# Substitutions in a nanobody designed against a transposon-transfer assisting protein

The starting design was a 118-residue nanobody (VHH) directed at a transposon-transfer assisting family protein from Eubacteriales, and it had no reliably predicted position on that target. Every structure and binding outcome described here was computed, and none was measured.

The target, possibly one domain of the full protein: MMFTVEEMNLIRAMDHTCRRMAIFDIKTSIPNIEDHELKELCEKALKKISAMTDADFAAIDFAVYEEVEENE

The starting nanobody: EVQLLESGGGEVQPGGSLRLSCAASGFTFSIFQMHWYRQAPGKQREWVSTISGSGHTSYAESVKGRFTISRDNAKNTLYLQMSSLRAEDTAVYYCARRGLRGDARFVWGQGTLVTVKP

Here is the predicted structure of the unmutated complex.
């Protein structure tokens, strides 16, 4: 399952300890979001995370994106 | 506009305590992981602690058992309770959130200075 850059950044900015925690955090957050674009992004990410296995989610290397970013 | 503003720094004796605050605005605070980092003079900025939107916490080994991160989502405020302070805890403390758009890896506050007198 491929995430867009925005979806990946959202997941990195939220609890991504494991798939179940990411689902819980996003799901419980959606009712509190007033920004329609942010809410839609969360819904799209939630759908993709929900469609994969725990093992697939655990295999995502969030650090790869951090390694290509420069320190400021 | 995303803004983070730290406060609560000051001078304290070894073994003392301080509570830092970070006021957040311009974003939906409750959904994001929030972080504390610190930077001692002449050293690189280092991670101190993280708290998720739902309240799960983690800490750098050097501060476990002495520092407690917390948040009040209704007040859009992040906290760091520091106790048993040591000289090596002297640093500027920064509140941070991961960047969503643009080139920055993190959004940073201005920092608040904590000085532990020898």
């Amino acid at each position: 399952m491929m995430f867009t850059v925005e979806e990946m950044n959202l997941i990195r900015a939220m609890d991504h300890t494991c798939r179940r925690m990411a689902i819980f955090d996003i799901k419980t957050s959606i009712p509190n979001i007033e920004d329609h674009e942010l809410k839609e992004l969360c819904e799209k990410a939630l759908k993709k995370i929900s469609a994969m296995t725990d093992a697939d989610f655990a295999a995502i290397d969030f650090a790869v994106y951090e390694e290509v970013e420069e320190n400021e | 506009e995303v803004q983070l503003l730290e406060s609560g720094g000051g001078e304290v004796q070894p073994g003392g305590s301080l509570r830092l605050s970070c006021a957040a605005s311009g974003f939906t605070f409750s959904i994001f992981q929030m972080h504390w980092y610190r930077q001692a003079p002449g050293k690189q900025r280092e991670w101190v602690s993280t708290i998720s939107g739902s309240g799960h916490t983690s800490y750098a080994e050097s501060v476990k058992g002495r520092f407690t991160i917390s948040r009040d989502n209704a007040k859009n405020t992040l906290y760091l309770q520091m106790s048993s302070l040591r000289a090596e805890d002297t640093a500027v403390y920064y509140c941070a959130r991961r960047g969503l758009r643009g080139d920055a890896r993190f959004v940073w506050g201005q920092g608040t200075l904590v000085t532990v007198k020898p």

Numbering runs sequentially along each chain, without an antibody scheme. All substitutions were in the nanobody, and each mutant was compared with the parent, meaning the best design up to that point.

## Mutant 1: G53F

G53F was predicted to weaken binding. It replaced a flexible CDR2 glycine with a bulky aromatic residue, which can restrict the shapes a loop adopts. Neither version could be placed reliably on the target, so no contact explained the loss. The starting design remained the parent.

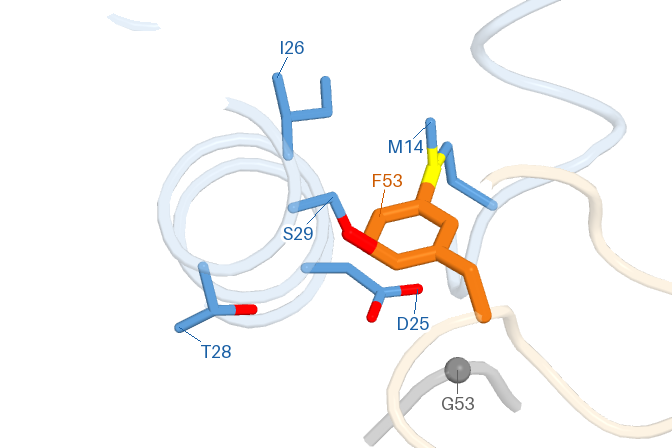
G53F near target M14, D25 and S29, with the old side chain in gray, the new one in orange and target residues in blue. Only one of the repeated predictions is pictured each time, with dashes for its possible hydrogen bonds; a bond that most other predictions lack is treated as absent in the text.

## Mutant 2: S52K + L100K

The predicted effect of S52K + L100K was negative. Long, positively charged lysines replaced a small polar residue in CDR2 and a hydrophobic one in CDR3. The binding mode stayed uncertain, and neither substitution could be singled out as the cause. Both were dropped.

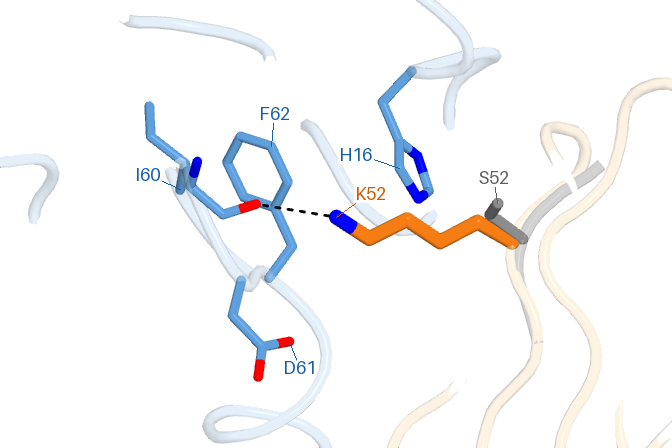
S52K with target H16, I60, D61 and F62, the old nanobody laid onto the new pose.

## Mutant 3: R101Y + A104G

R101Y + A104G was predicted to boost binding. With these two CDR3 changes, the nanobody took up a credible position on the target. Y101 rested against target E6, while G104 grazed the helical target residues N9 and R12. Tyrosine may have offered a better packing surface, or glycine may have let the loop settle, but their contributions were not separated. This mutant became the parent.

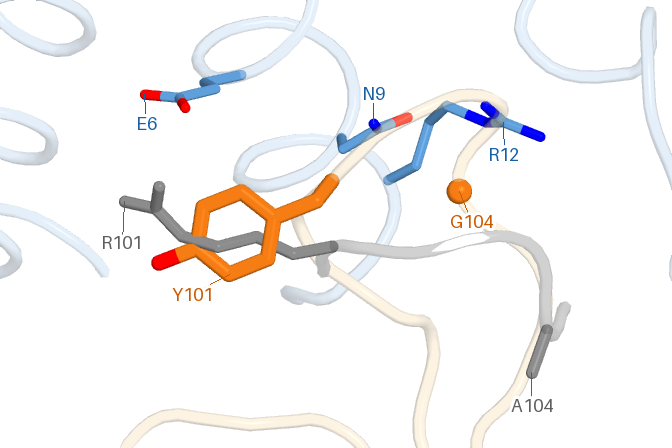
R101Y + A104G beside target E6, N9 and R12.

## Mutant 4: R98W + R105K

R98W + R105K was far inferior by the score. In the parent's CDR3, R98 lay against target R12 and A13 and formed a salt bridge with target E66, which may have offset the like charge of R12. Nanobody R105 had no consistent partner.

The mutant lost its defined pose. Tryptophan was the likelier culprit, being bulky and unable to form a salt bridge, although it was not tested alone. The parent was kept.

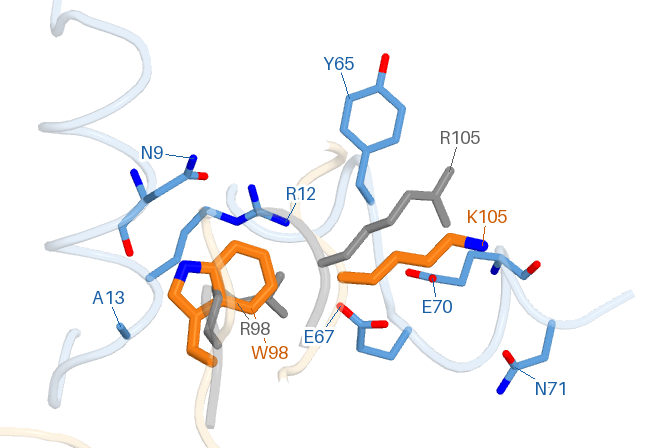
R98W + R105K laid onto the parent's pose, with target R12, A13, Y65 and E67.

## Mutant 5: H56R

H56R was predicted to strengthen binding. The CDR2 histidine had only brushed target D15, whereas arginine formed salt bridges with target D15 and D25 and leaned on M21. Its longer reach and dependable positive charge probably suited this acidic patch. R56 was carried forward.

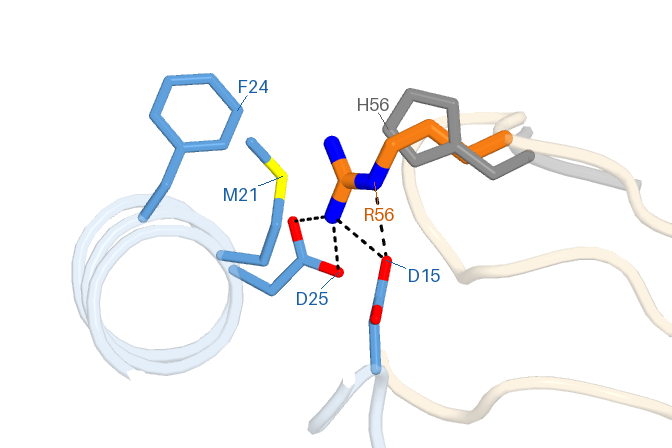
H56R with target D15, M21, F24 and D25.

## Mutant 6: S54G + R98K

Together, S54G + R98K were predicted to diminish binding. In CDR2, glycine gave up the serine's hydrogen bond to target D25. K98 stayed against target R12 and A13, still near a like charge, but lacked the salt bridge that R98 made in this parent with target E67.

Elsewhere, nanobody I31 traded target I33 and L38 for M14, and nanobody D103 lost its backbone hydrogen bond to target R12. Either substitution could have been responsible, and neither was retained.

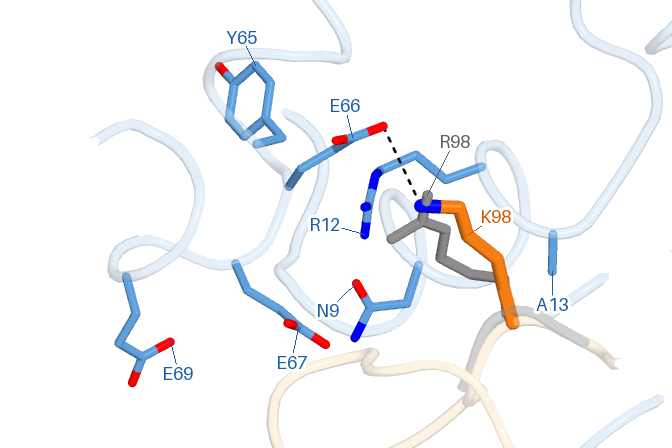
R98K among target R12, A13, E66 and E67.

## Mutant 7: L100R + G104Y

L100R + G104Y had a strongly negative predicted effect. In the parent, L100 packed against target L10 and made a backbone hydrogen bond to N9, while G104 skimmed target N9, R12 and E69. The mutant could not be positioned with confidence and was discarded. A charge at a hydrophobic contact, a large ring in place of glycine, or both may have disrupted CDR3.

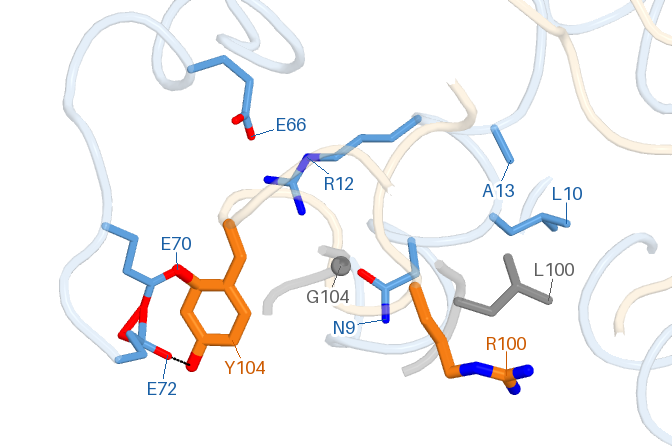
L100R + G104Y with target N9, L10, R12 and A13.

## Mutant 8: Q33I

By the score, Q33I was inferior to the parent. This CDR1 position kept its main-chain hydrogen bond with target A13, but isoleucine could not reproduce the glutamine's hydrogen bond to the backbone of target M14.

Although it packed against both residues, the nanobody shifted. Among other changes, S54 lost its bond to target D25, and R56 left target M21 and gained T17. Branching next to the backbone may have made isoleucine an awkward fit. The parent kept its glutamine.

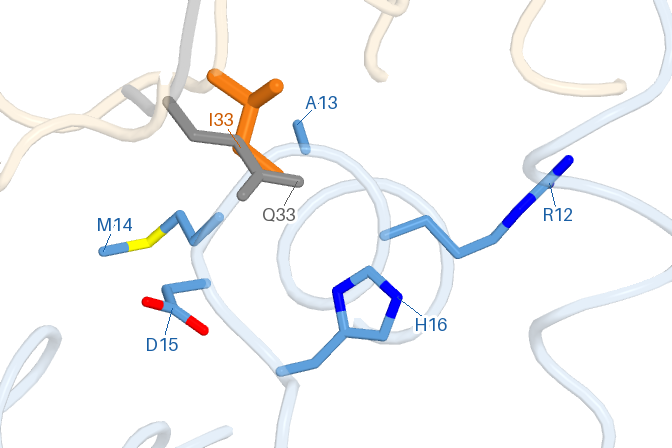
Q33I alongside target A13, M14 and D15.

## Mutant 9: D103I

D103I was predicted to weaken binding greatly. The CDR3 aspartate had made a backbone hydrogen bond to target R12, and with isoleucine no dependable pose remained. A backbone bond needs no particular side chain, so the damage may have been indirect, with a branched hydrophobic residue disfavoring the loop's bound shape. It was not kept.

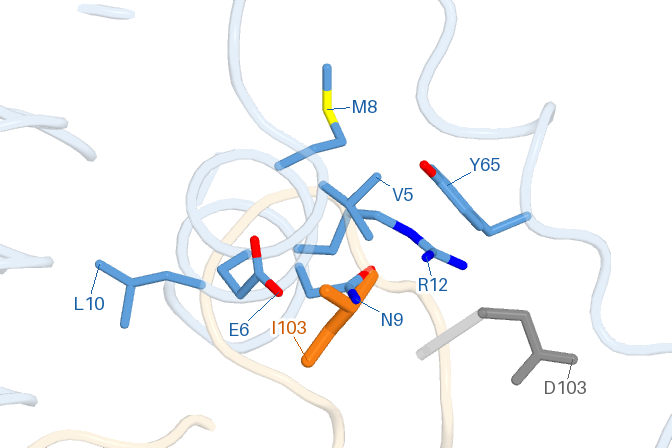
D103I laid onto the parent's pose, near target M8, N9 and R12.

## Mutant 10: R56H + D103I

A large loss of binding was predicted for R56H + D103I. The pair removed the arginine that bridged to target D15 and D25 and altered the position bonded to target R12, leaving the placement uncertain. D103I had been enough to do this alone, and restoring histidine did not rescue it. The parent was unchanged.

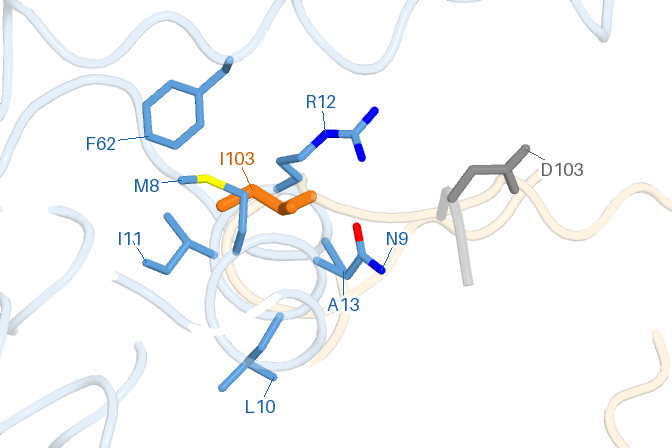
D103I in the double mutant, laid onto the parent's pose with target N9, L10, R12 and A13.

## Mutant 11: F106M

F106M left predicted binding about the same. The phenylalanine, near the end of CDR3, had rested on target E67, while methionine found no lasting contact. That suggested the ring's contact with the glutamate was worth little. With no clear gain, the parent stayed.

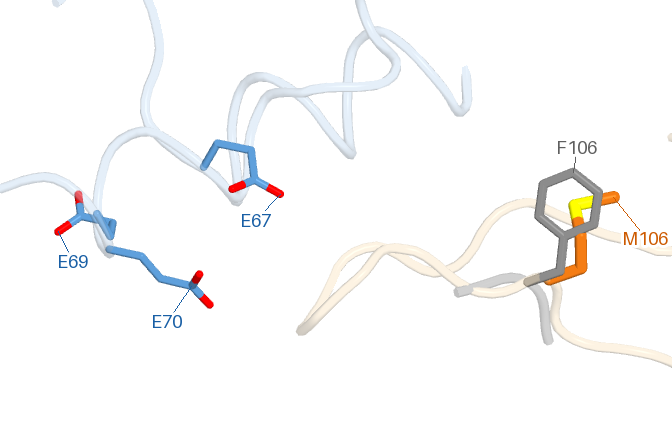
F106M near target E67, E69 and E70.

## Mutant 12: D103E

The predicted effect of D103E was roughly neutral. Glutamate lost the backbone hydrogen bond to target R12, and the pose moved. Nanobody L100 and G102 lost their backbone bonds to target N9, and L100 shifted its packing from target L10 to N9.

New CDR1 contacts, T28 with target L38 and F32 with target L10, may have compensated. Another acidic residue was thus tolerated far better than isoleucine, though it was not adopted.

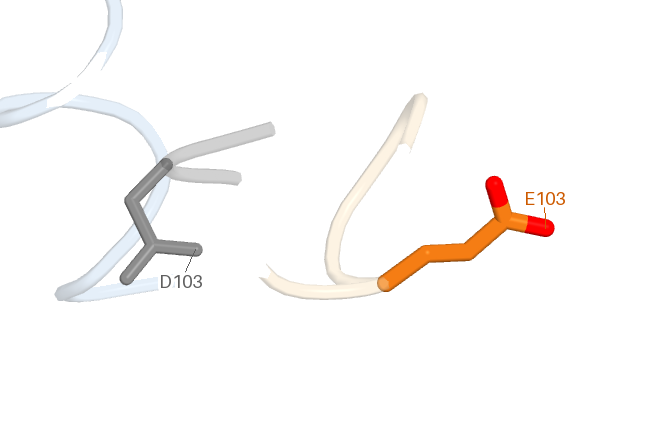
D103E with the old nanobody laid onto the new pose and no target residue close enough to draw.

## Mutant 13: S52A + F106L

S52A + F106L was superior by the score. A52 sat against target D15 as serine had, and L106 gave up the ring's packing on target E67 for a glancing contact with E69. Nanobody R56 gained a hydrogen bond to target T17, while S54 and R56 both lost their polar links to target D25.

These contacts did not clearly explain the gain, and neither substitution was tested alone. Both passed into the new parent.

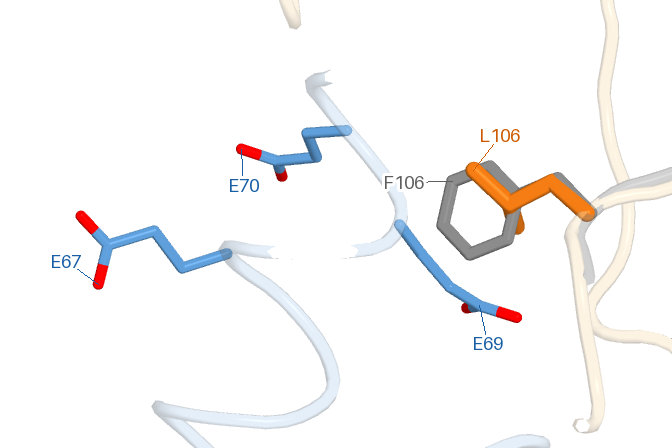
F106L beside target E67, E69 and E70.

## Mutant 14: Q33L + D103G

Q33L + D103G came out about level with the parent by the score. L33 kept the main-chain bond with target A13 and the packing along A13, M14 and D15, losing the glutamine's bond to the M14 backbone. G103 preserved the backbone bond to target R12. The tie could have reflected two neutral changes or two opposing ones, and the pair was not taken forward.

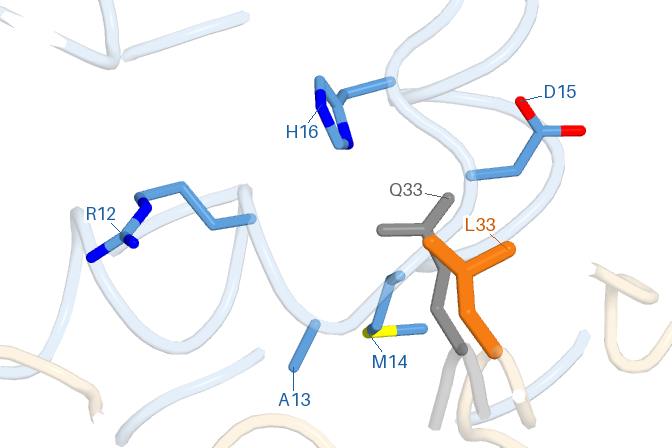
Q33L in the double mutant, with target A13, M14 and D15.

## Mutant 15: Q33L

On its own, Q33L was predicted to boost binding. Leucine again held the main-chain bond with target A13 and lay along A13, M14 and D15, so the glutamine's extra hydrogen bond appeared dispensable. Leucine is cheaper to bury than glutamine and branches farther from the backbone than isoleucine, which could explain the order of all three.

This mutant became the parent. It differed from mutant 14 only at position 103, implying that glycine there had cancelled the benefit, perhaps by making CDR3 too flexible.

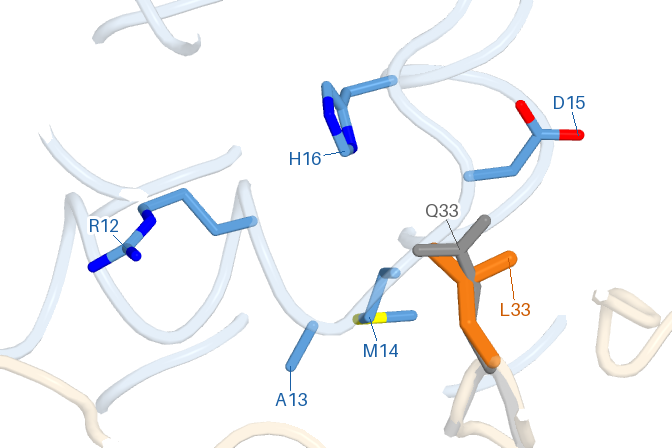
Q33L with target R12, A13, M14, D15 and H16.

## Mutant 16: F32V

F32V was predicted to diminish binding sharply. The CDR1 phenylalanine had spanned target A13 and L38, whereas valine scarcely reached A13 and missed L38. Nanobody D103 also lost its backbone bond to target R12. Valine was probably too short to fill this hydrophobic site, and F32 was retained.

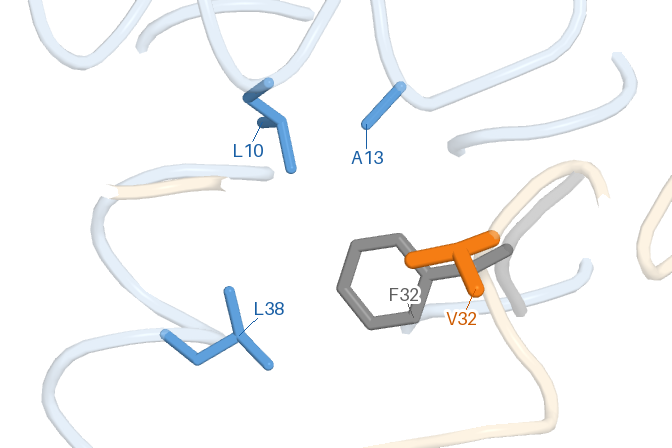
F32V with target L10, A13 and L38.

## Mutant 17: R56L + Y101L

For R56L + Y101L, the predicted effect was strongly negative. R56 had provided a salt bridge to target D15 and a hydrogen bond to T17, neither of which a leucine side chain can make. Y101 had lain against target E6. The mutant had no trustworthy pose and was rejected. Leucine plausibly suited these polar surroundings poorly, but the blame could not be divided between the sites.

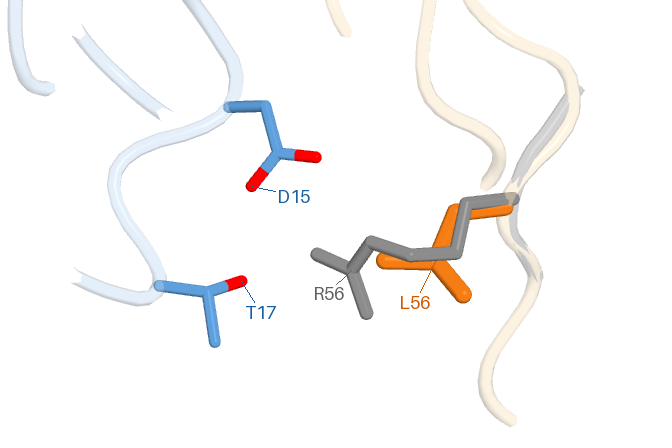
R56L laid onto the parent's pose, beside target D15 and T17.

## Mutant 18: R98N + R105Q

R98N + R105Q was predicted to weaken binding. N98 still touched target A13 but no longer packed against R12, and Q105 exchanged the arginine's contact with target E72 for faint ones with E67 and V68. The backbone bond from nanobody D103 to target R12 also disappeared.

Relieving the like-charge pairing at position 98 apparently did not make up for lost packing, or for less positive charge near the target's acidic tail. The parent stood.

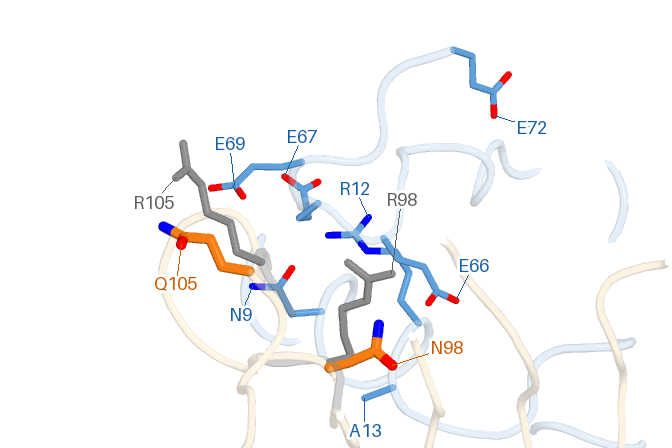
R98N + R105Q with target R12, A13, E67 and E72.

## The best design and what the target favored

Mutant 15 was the best design overall, carrying Q33L + S52A + H56R + R101Y + A104G + F106L. It was far superior to the start by the score, although its interface was predicted with only moderate confidence.

Its sequence: EVQLLESGGGEVQPGGSLRLSCAASGFTFSIFLMHWYRQAPGKQREWVSTIAGSGRTSYAESVKGRFTISRDNAKNTLYLQMSSLRAEDTAVYYCARRGLYGDGRLVWGQGTLVTVKP

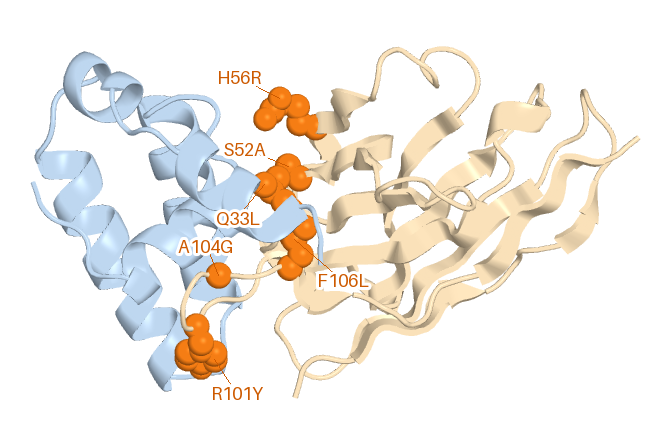
The final complex, with the target in pale blue, the nanobody in pale orange and side chains that differ from the start as orange spheres.

The predictions favored a hydrophobic CDR1, with I31 against target M14, S29, I33 and L38, a large ring at position 32 spanning target A13 and L38, and leucine at 33 bonded through its main chain to target A13. In CDR2, they favored arginine at 56 for target D15 and T17, with a small residue at 52 also resting on D15.

CDR3 held target N9 and R12 through backbone hydrogen bonds from L100, G102 and D103. Aspartate or glutamate served at 103, glycine less well and isoleucine very poorly. The preferred loop also had leucine at 100 against target L10, tyrosine at 101 against target E6, glycine at 104 and arginines at 98 and 105, though these preferences came only from paired substitutions. Position 106 did not appear to need a ring.

The predictions argued against shrinking F32, putting isoleucine at 33 or 103, or stripping away the arginines that faced the target's acidic regions.